# Mutating a minibinder against a Nocardioides DUF2384 protein

The target was a DUF2384 domain-containing protein from Nocardioides: MHPYFAAIGPFYDEQGAAHWLGNITPRELERRRDRHQVLAMQTLDGTWLFPAWQLTPDGHVLLPLLPALRALAGLDRWLAGAWLINGHPALDGQSPRQALSGGADPKWIATLALQDQNSMVS

The starting design was an 82-residue minibinder: LEIDFKKVSFSEAKKKAKEFMKERGLSKEEFIKLAKKLDKYLREEAKKNGEKLAKLESDIAIFFLAAFVIANIGPDLLDKLR

Predicted starting complex, target first:
């Protein structure tokens, strides 16, 4: 299995994501995807996938995730997903996902994302 | 192929990739070409198993694919693809 795919899953497809986001329309899901208001990535055959862990039972994306998604908007979508689930030294080995679920400051995680992006390109 | 993104930081994966390049005299451009061969190999293996395939659209994502493979399972697969 491709390492990025294996690491980030499981996923919903577009229909499943739209359903769990409160039965939003396909066009509204596309808008949120394009605006980085939901974590999304694409398979080679053009299918859009949405990591299941970001969706809360109340029909939203995990709200603390949003500043990090904006910070990661310039990266390849699979790389952004990998960053969110990767154990991070500044987080004592927790992933950014784990830290955000545990109440870490969303602004601090977004700052970390920007710092790491600069390190990735250099 | 078992890659655990939780075990190895991005900075450690990058370090391992740089060590690989230095030990073999590879430029970053040559390493990215090798990483594209790795991506192609992994896509062909996934296709054989009917598995879905990630659409990687940047050289940075390709770089880190290879970096994480080296960091998790060592350099041998990339050396075979050279």
């Amino acid at each position: 299995m491709h390492p990025y795919f294996a690491a980030i899953g499981p996923f919903y497809d577009e229909q499943g994501a739209a359903h769990w986001l409160g039965n939003i329309t396909p066009r509204e899901l596309e808008r949120r995807r394009d605006r980085h208001q939901v974590l999304a990535m694409q398979t080679l055959d053009g299918t859009w996938l949405f990591p299941a862990w970001q969706l809360t039972p109340d029909g939203h994306v995990l709200l603390p995730l949003l500043p990090a998604l904006r910070a990661l908007a310039g990266l390849d979508r699979w790389l952004a997903g990998a960053w969110l689930i990767n154990g991070h030294p500044a987080l004592d080995g927790q992933s950014p996902r784990q830290a955000l679920s545990g109440g870490a400051d969303p602004k601090w995680i977004a700052t970390l994302a920007l710092q790491d992006q600069n390190s990735m390109v250099s | 192929l078992e890659i655990d993104f939780k075990k190895v930081s991005f900075s450690e994966a990058k370090k391992k990739a740089k060590e690989f390049m230095k030990e073999r005299g590879l430029s970053k451009e040559e390493f990215i070409k090798l990483a594209k061969k790795l991506d192609k190999y992994l896509r062909e293996e996934a296709k054989k198993n009917g598995e879905k395939l990630a659409k990687l659209e940047s050289d940075i994502a390709i770089f880190f694919l290879a970096a994480f493979v080296i960091a998790n399972i060592g350099p041998d697969l990339l050396d075979k693809l050279r």

The site centered on two largely hydrophobic parts of the target: the N-terminal segment from Met1 to Ala7, and a helix bearing Trp78, Leu79, Ala82 and Trp83. Around them lay Gln42 to Leu44, the loop residues Asp76 and Asn86, and the C-terminus from Ser119 to Ser122. The binder covered this surface with its N-terminal loop, three helices and a long loop spanning positions 51 to 58.

All structures and outcomes described here were computed, and none was measured in the laboratory. Each round mutated the best design so far, called the baseline, and was judged against it.

Round 1. Ile60Tyr, Ala61Phe and Phe68His changed the binder's third helix. Ile60 had rested on target Leu79 and Val121, Ala61 had touched target Asp76 and made a backbone hydrogen bond to Tyr4, and Phe68 had grazed target Asn86. The variant was predicted to bind far worse and was discarded. Tyr60 hydrogen-bonded to the backbone of target Val121 but left Leu79, while Phe61 traded alanine's contacts for target His2, Tyr4 and Trp78. A ring at position 61 may have been too bulky for the helix to sit as before, although the three mutations were not separated.

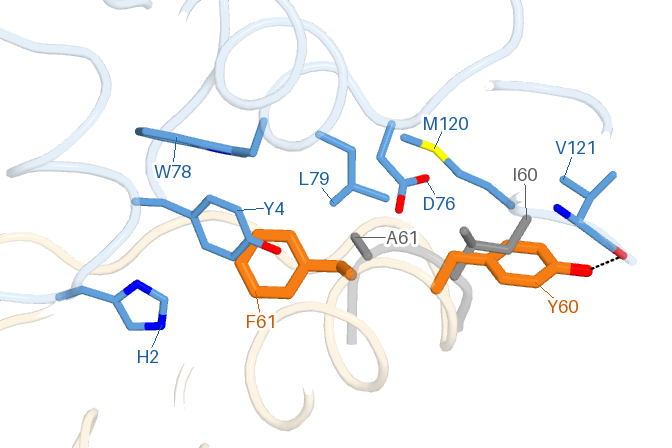
Ala61Phe and Ile60Tyr near target Tyr4, Trp78, Leu79 and Val121, with old side chains in gray, new ones in orange and target residues in blue. The close-ups each come from a single predicted structure, whose polar contacts are dashed; the text goes by what most predictions agree on, which may be fewer bonds.

Round 2. Leu42Met altered a second-helix residue that lay against target Pro3, and Phe64Asp replaced a third-helix ring that covered target Leu79 and Met120. The pair was computed to be highly unfavorable, so the baseline stood. The variant could not be placed reliably on the target, leaving its contacts unknown. Phe64Asp was the likelier cause, since a carboxylate is costly to bury against hydrophobic side chains, but Leu42Met may have contributed.

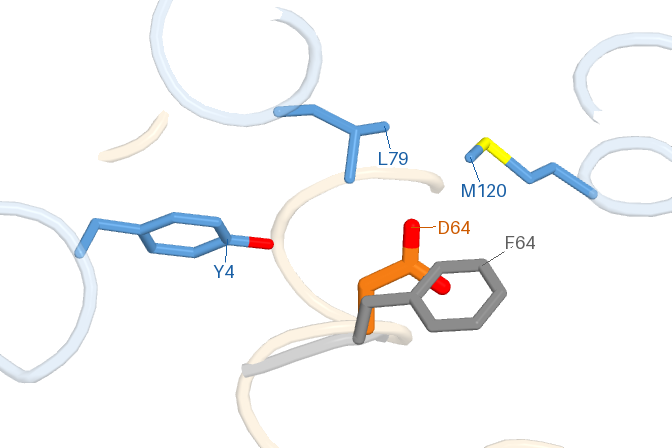
Phe64Asp, with the variant overlaid on the baseline's pose, beside target Tyr4, Leu79 and Met120.

Round 3. Leu53Gln fell in the binder's long loop, where leucine had leaned on target Leu44 and shared a backbone-to-backbone hydrogen bond with it. The mutation was expected to enhance affinity and entered the baseline. Gln53 kept both interactions, so the contacts did not explain the gain. One possibility is that a polar side chain better suited a partly exposed position held by its backbone.

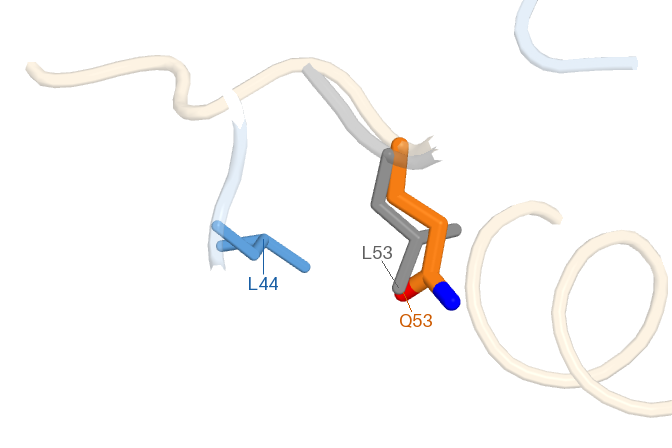
Leu53Gln beside target Leu44.

Round 4. Lys28Tyr replaced a lysine in the second helix that had only brushed target Val121. Predicted binding was about the same, and the mutation was not kept. Tyr28 found no lasting contact with the target, suggesting that this position was too peripheral for the exchange to matter.

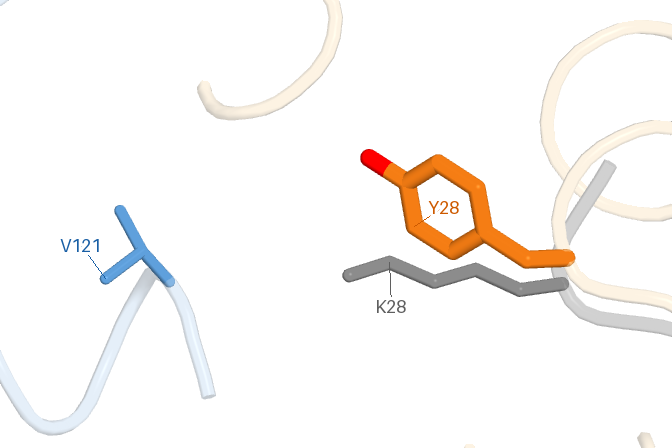
Lys28Tyr and target Val121.

Round 5. Glu51Asp shortened an acidic residue in the long loop that had lain against target Met1 and hydrogen-bonded to its backbone. The variant was expected to be a much weaker binder, and Glu51 stayed. No dependable bound arrangement emerged. Aspartate keeps the charge with less reach and different backbone preferences, which might have unsettled this version of the loop, but there were no contacts to account for so large an effect.

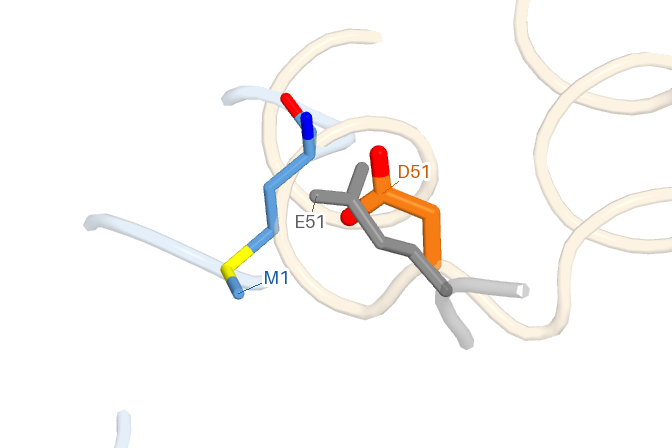
Glu51Asp, with the variant superimposed on the baseline's pose, next to target Met1.

Round 6. Phe5Met and Lys52Pro changed two binder loops. The binder's Phe5 had contacted target Pro3, Tyr4, Ala7 and Ala82, with a backbone hydrogen bond to Asn86, while Lys52 had touched the target's own Phe5 and Thr43. This design was predicted to bind better and became the baseline. Met5 retained everything except the contact with target Ala82, and Pro52 stayed on target Phe5 but left Thr43. Flexible methionine may have fitted the hydrophobic patch more comfortably, or proline may have stiffened the long loop in a useful shape. Neither could be credited alone.

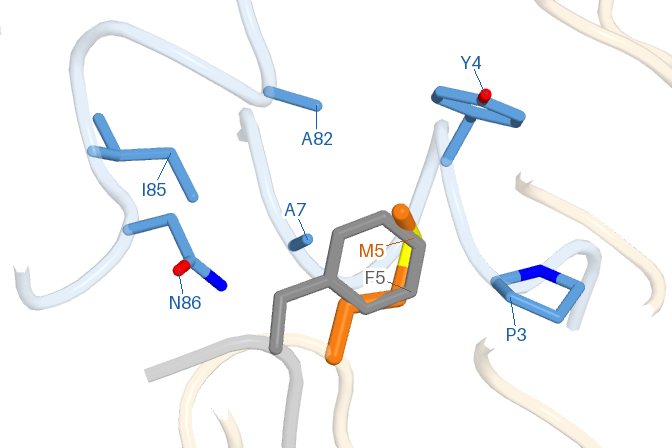
Binder mutation Phe5Met among target Pro3, Tyr4, Ala7, Ala82, Ile85 and Asn86.

Round 7. Ser9Asn, Phe64Arg and Leu65Tyr came together. Ser9, in the N-terminal loop, had met target Pro89. In the third helix, Phe64 had covered target Leu79 and Met120, and Leu65 had sat against target His2, Pro3 and Tyr4. The set was expected to reduce affinity sharply and was dropped. Asn9 only skimmed the target, and Arg64 lost target Met120. Tyr65 kept leucine's partners, but binder Asp39 and Leu42 lost their hold on target His2 and Pro3. As in round 2, a charge at position 64 probably suited the hydrophobic surface poorly, and the larger Tyr65 may also have displaced its neighbors.

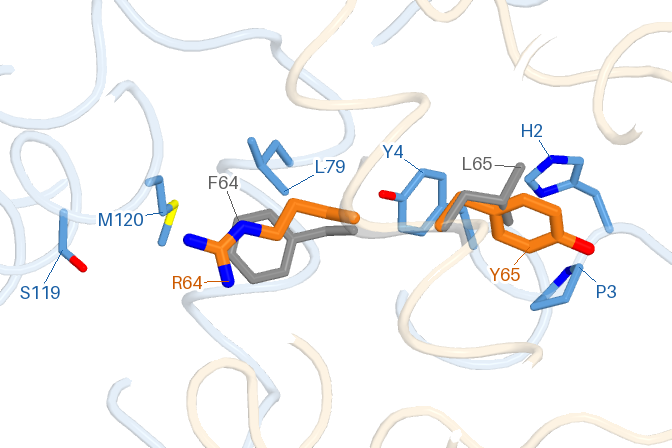
Leu65Tyr and Phe64Arg with target His2, Pro3, Tyr4, Leu79 and Met120.

Round 8. The mutations were Glu51Trp, Glu57Arg and Ile60Val. Glu51 had engaged target Met1, the backbone of loop residue Glu57 had hydrogen-bonded to target Asp76, and Ile60 had touched target Leu79 and Val121. The combination was computed to be neutral, leaving the baseline unchanged. Trp51 lay on target Met1 without the hydrogen bond, Arg57 kept its backbone bond and added one to target Gln42, and Val60 contacted target Leu79 and Met120. The hydrogen bond from position 51 thus appeared dispensable here, although gains and losses may have canceled.

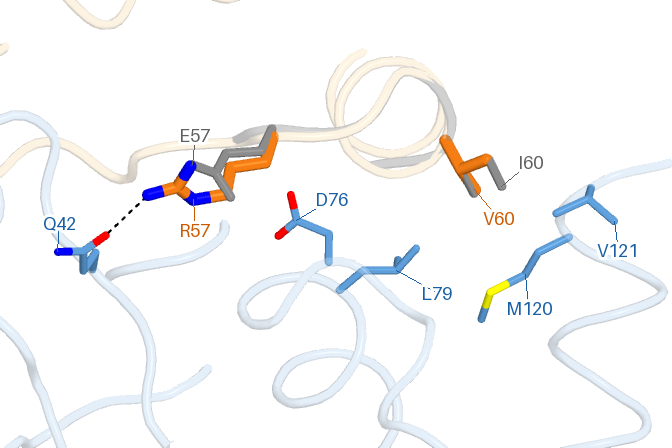
Ile60Val and Glu57Arg with target Gln42, Asp76, Leu79, Met120 and Val121.

Round 9. Gly74Lys put a side chain on a binder loop residue that had no persistent contact with the target. The variant was predicted to bind worse, so glycine remained. Lys74 did not engage the target either, and the contacts offered no explanation. Glycine permits backbone angles that other residues disfavor, so the cost may have arisen within the binder's own fold.

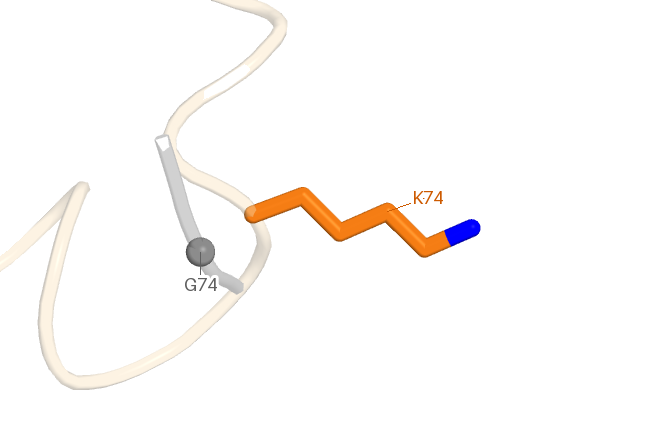
Binder mutation Gly74Lys, with no target residue near enough to be drawn.

Round 10. Arg43Asn, Ala54Val and Ile60Leu spanned the second helix, long loop and third helix. Arg43 had touched target Leu44, Ala54 target His2 and Trp78, and Ile60 target Leu79 and Val121. The result was expected to be a stronger binder, and all three were carried forward. Asn43 stayed on target Leu44, Val54 added target Phe5 to alanine's partners, and Leu60 exchanged target Val121 for Met120. Elsewhere, binder Lys18 gained a hydrogen bond to the backbone of target Ser122 and binder Lys55 settled against target Gln42, while binder Leu56 left target His2. Valine plausibly filled spare room among the aromatic rings, though its share of the gain was not isolated.

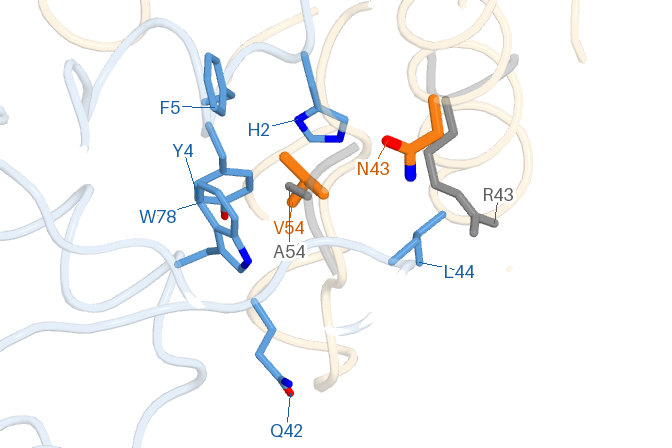
Ala54Val and Arg43Asn with target His2, Phe5, Leu44 and Trp78.

Round 11. Asp39Tyr, Ser58Gln and Leu65Ala were combined. Asp39, in the second helix, had hydrogen-bonded to target His2, the backbone of Ser58 had bonded to target Asp76, and Leu65 had contacted target His2, Pro3 and Tyr4. Affinity was expected to stay about level, and the baseline was retained. Gln58 hydrogen-bonded to the target backbone at Gly74 and Asp76 and lay along Leu75 and Asp76. Tyr39, however, gave up the bond to target His2, and Ala65 reached only target Tyr4. The new loop contacts may have offset these losses.

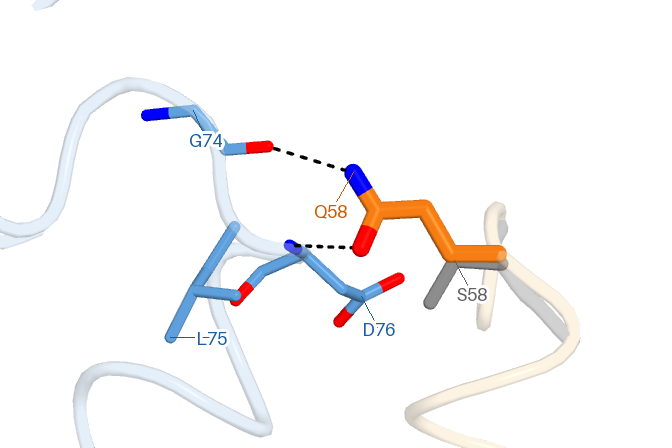
Ser58Gln beside target Gly74, Leu75 and Asp76.

Round 12. Leu42Tyr and Val54Phe introduced rings where leucine had touched target Pro3 and valine had met target His2, Phe5 and Trp78. The pair was computed to be strongly unfavorable and was set aside. Tyr42 added target His2, and Phe54 swapped target Phe5 for Thr43. Binder Lys55 lost both its packing and its backbone pairing with target Gln42, and binder Asn43 came off target Leu44. Phenylalanine may have overfilled the space that accommodated valine and pushed the loop from the target's strand, though Tyr42 could have shared the blame.

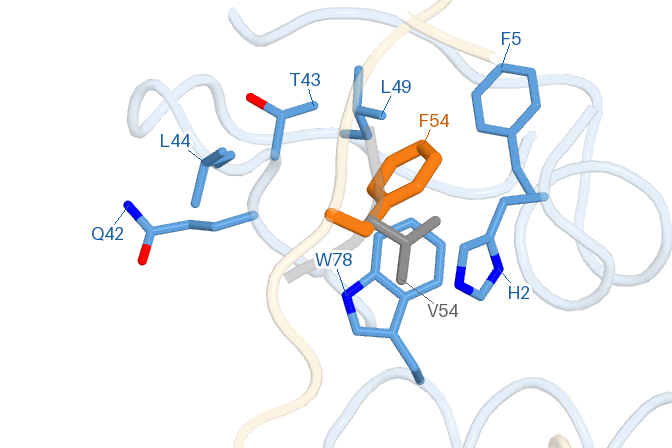
Val54Phe among target His2, Phe5, Gln42, Thr43, Leu44 and Trp78.

Round 13. Glu51Asp returned, now with Leu65Met and Phe68Asp. The old residues had respectively contacted target Met1, covered target His2 to Tyr4, and grazed target Asn86. The variant was predicted to bind worse and was not adopted. Asp51 preserved both interactions with target Met1, so short reach alone was unlikely to explain round 5. Met65 lost target Pro3 but gained a backbone hydrogen bond to Tyr4, Asp68 hardly met the target, and binder Met5 lost its backbone bond to target Asn86. A charge at position 68 may have disturbed that edge of the interface, but the cause remained uncertain.

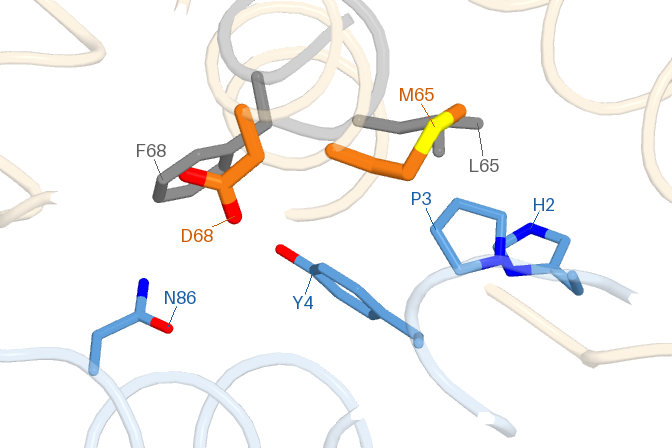
Leu65Met and Phe68Asp with target His2, Pro3, Tyr4 and Asn86.

Round 14. Lys6Gln and Ser9Thr changed the binder's N-terminal loop, where the old residues had rested on target Ile85 and Pro89, respectively. Computed binding was essentially unchanged, and neither was kept. Both contacts survived, and Gln6 added a hydrogen bond to the backbone of target Ile85. An exposed hydrogen bond competes with water, which may be why it brought no clear benefit.

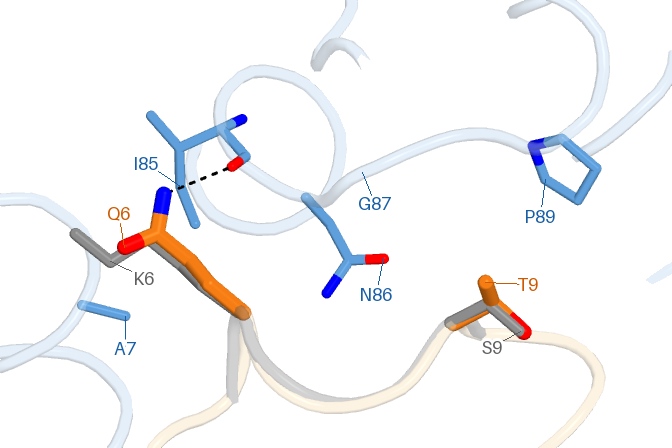
Lys6Gln and Ser9Thr near target Ile85, Asn86, Gly87 and Pro89.

Round 15. Lys14Arg and Lys18Asp lay in the first helix. Lys14 had hydrogen-bonded to target Ser122 and the backbone of Ser119, and Lys18 to the backbone of target Ser122. The variant was predicted to bind about equally well, so both lysines stayed. Arg14 bonded to the target backbone at Ser119, Met120 and Ser122, whereas Asp18 made no stable contact. Either the effects balanced, or these bonds to the end of the target chain mattered little.

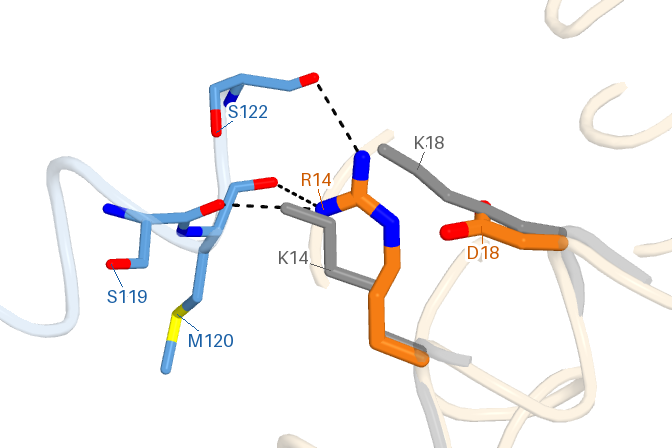
Lys14Arg and Lys18Asp with target Ser119, Met120 and Ser122.

Round 16. Lys28Asn accompanied Ala61Tyr and Leu65Tyr. Lys28 had brushed target Val121, Ala61 had sat on target Asp76 and Leu79 with a backbone hydrogen bond to Tyr4, and Leu65 had covered target His2 to Tyr4. These mutations were expected to reduce affinity greatly and were rejected. Asn28 had no steady partner. Tyr61 lay against target Tyr4, Asp76 and Trp78, leaving Leu79 and moving its backbone bond to Asp76, while the backbone of Tyr65 bonded to target Tyr4. Binder Glu57 also came close to the like-charged target Asp76. Together with rounds 1 and 7, this suggested that rings at positions 61 and 65 crowded the interface, though neither was tested alone.

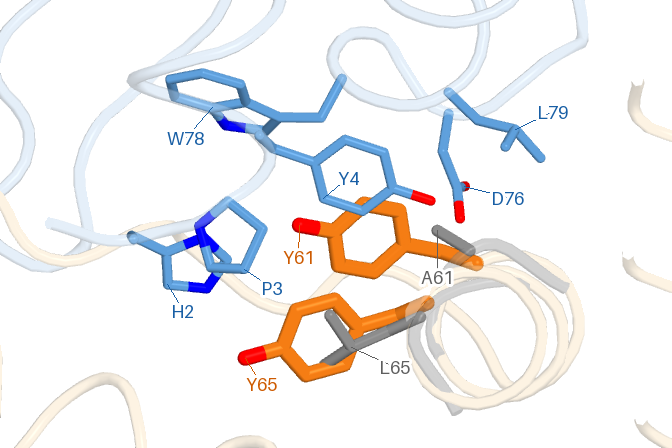
Ala61Tyr and Leu65Tyr with target His2, Pro3, Tyr4, Asp76, Trp78 and Leu79.

The best design was the baseline set in round 10, carrying Phe5Met, Arg43Asn, Lys52Pro, Leu53Gln, Ala54Val and Ile60Leu. It was predicted to bind far better than the starting design, and its interface was modeled with confidence.

Its sequence was: LEIDMKKVSFSEAKKKAKEFMKERGLSKEEFIKLAKKLDKYLNEEAKKNGEPQVKLESDLAIFFLAAFVIANIGPDLLDKLR

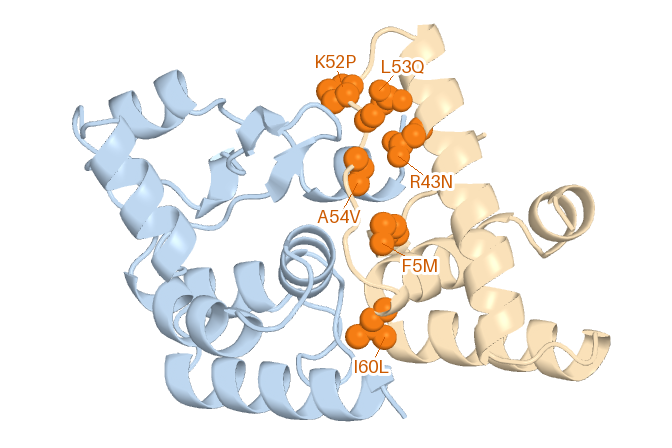
The whole final complex, with the target in pale blue, the binder in pale orange and the side chains that differ from the start as orange spheres.

Overall, the predictions favored a binder with hydrophobic side chains sized to fit two target patches. Binder Phe10, Leu60 and Phe64 covered target Leu79 and Met120, with Phe10 also reaching Ala82 and Trp83. Binder Ile3, Met5, Leu42 and Leu65 gathered around target Pro3, with Met5 and Leu65 extending to Tyr4. The best design kept a small alanine at position 61 and had a medium-sized valine at 54, against target His2, Phe5 and Trp78.

In the long loop, the predictions favored proline at 52, glutamine at 53, and intact backbone hydrogen bonds from binder Gln53, Lys55, Glu57 and Ser58 to target Leu44, Gln42 and Asp76. Variants with extra hydrogen bonds at the rim showed no net predicted gain. The designs that fared worse had a charge at binder position 64 or 68, an aromatic ring at 42, 54, 60, 61 or 65, aspartate at 51, or lysine in place of Gly74. Of these preferences, only those for glutamine at 53 and against aspartate at 51 and lysine at 74 rested on single mutations, and the rest were inferred from combinations or from the modeled contacts.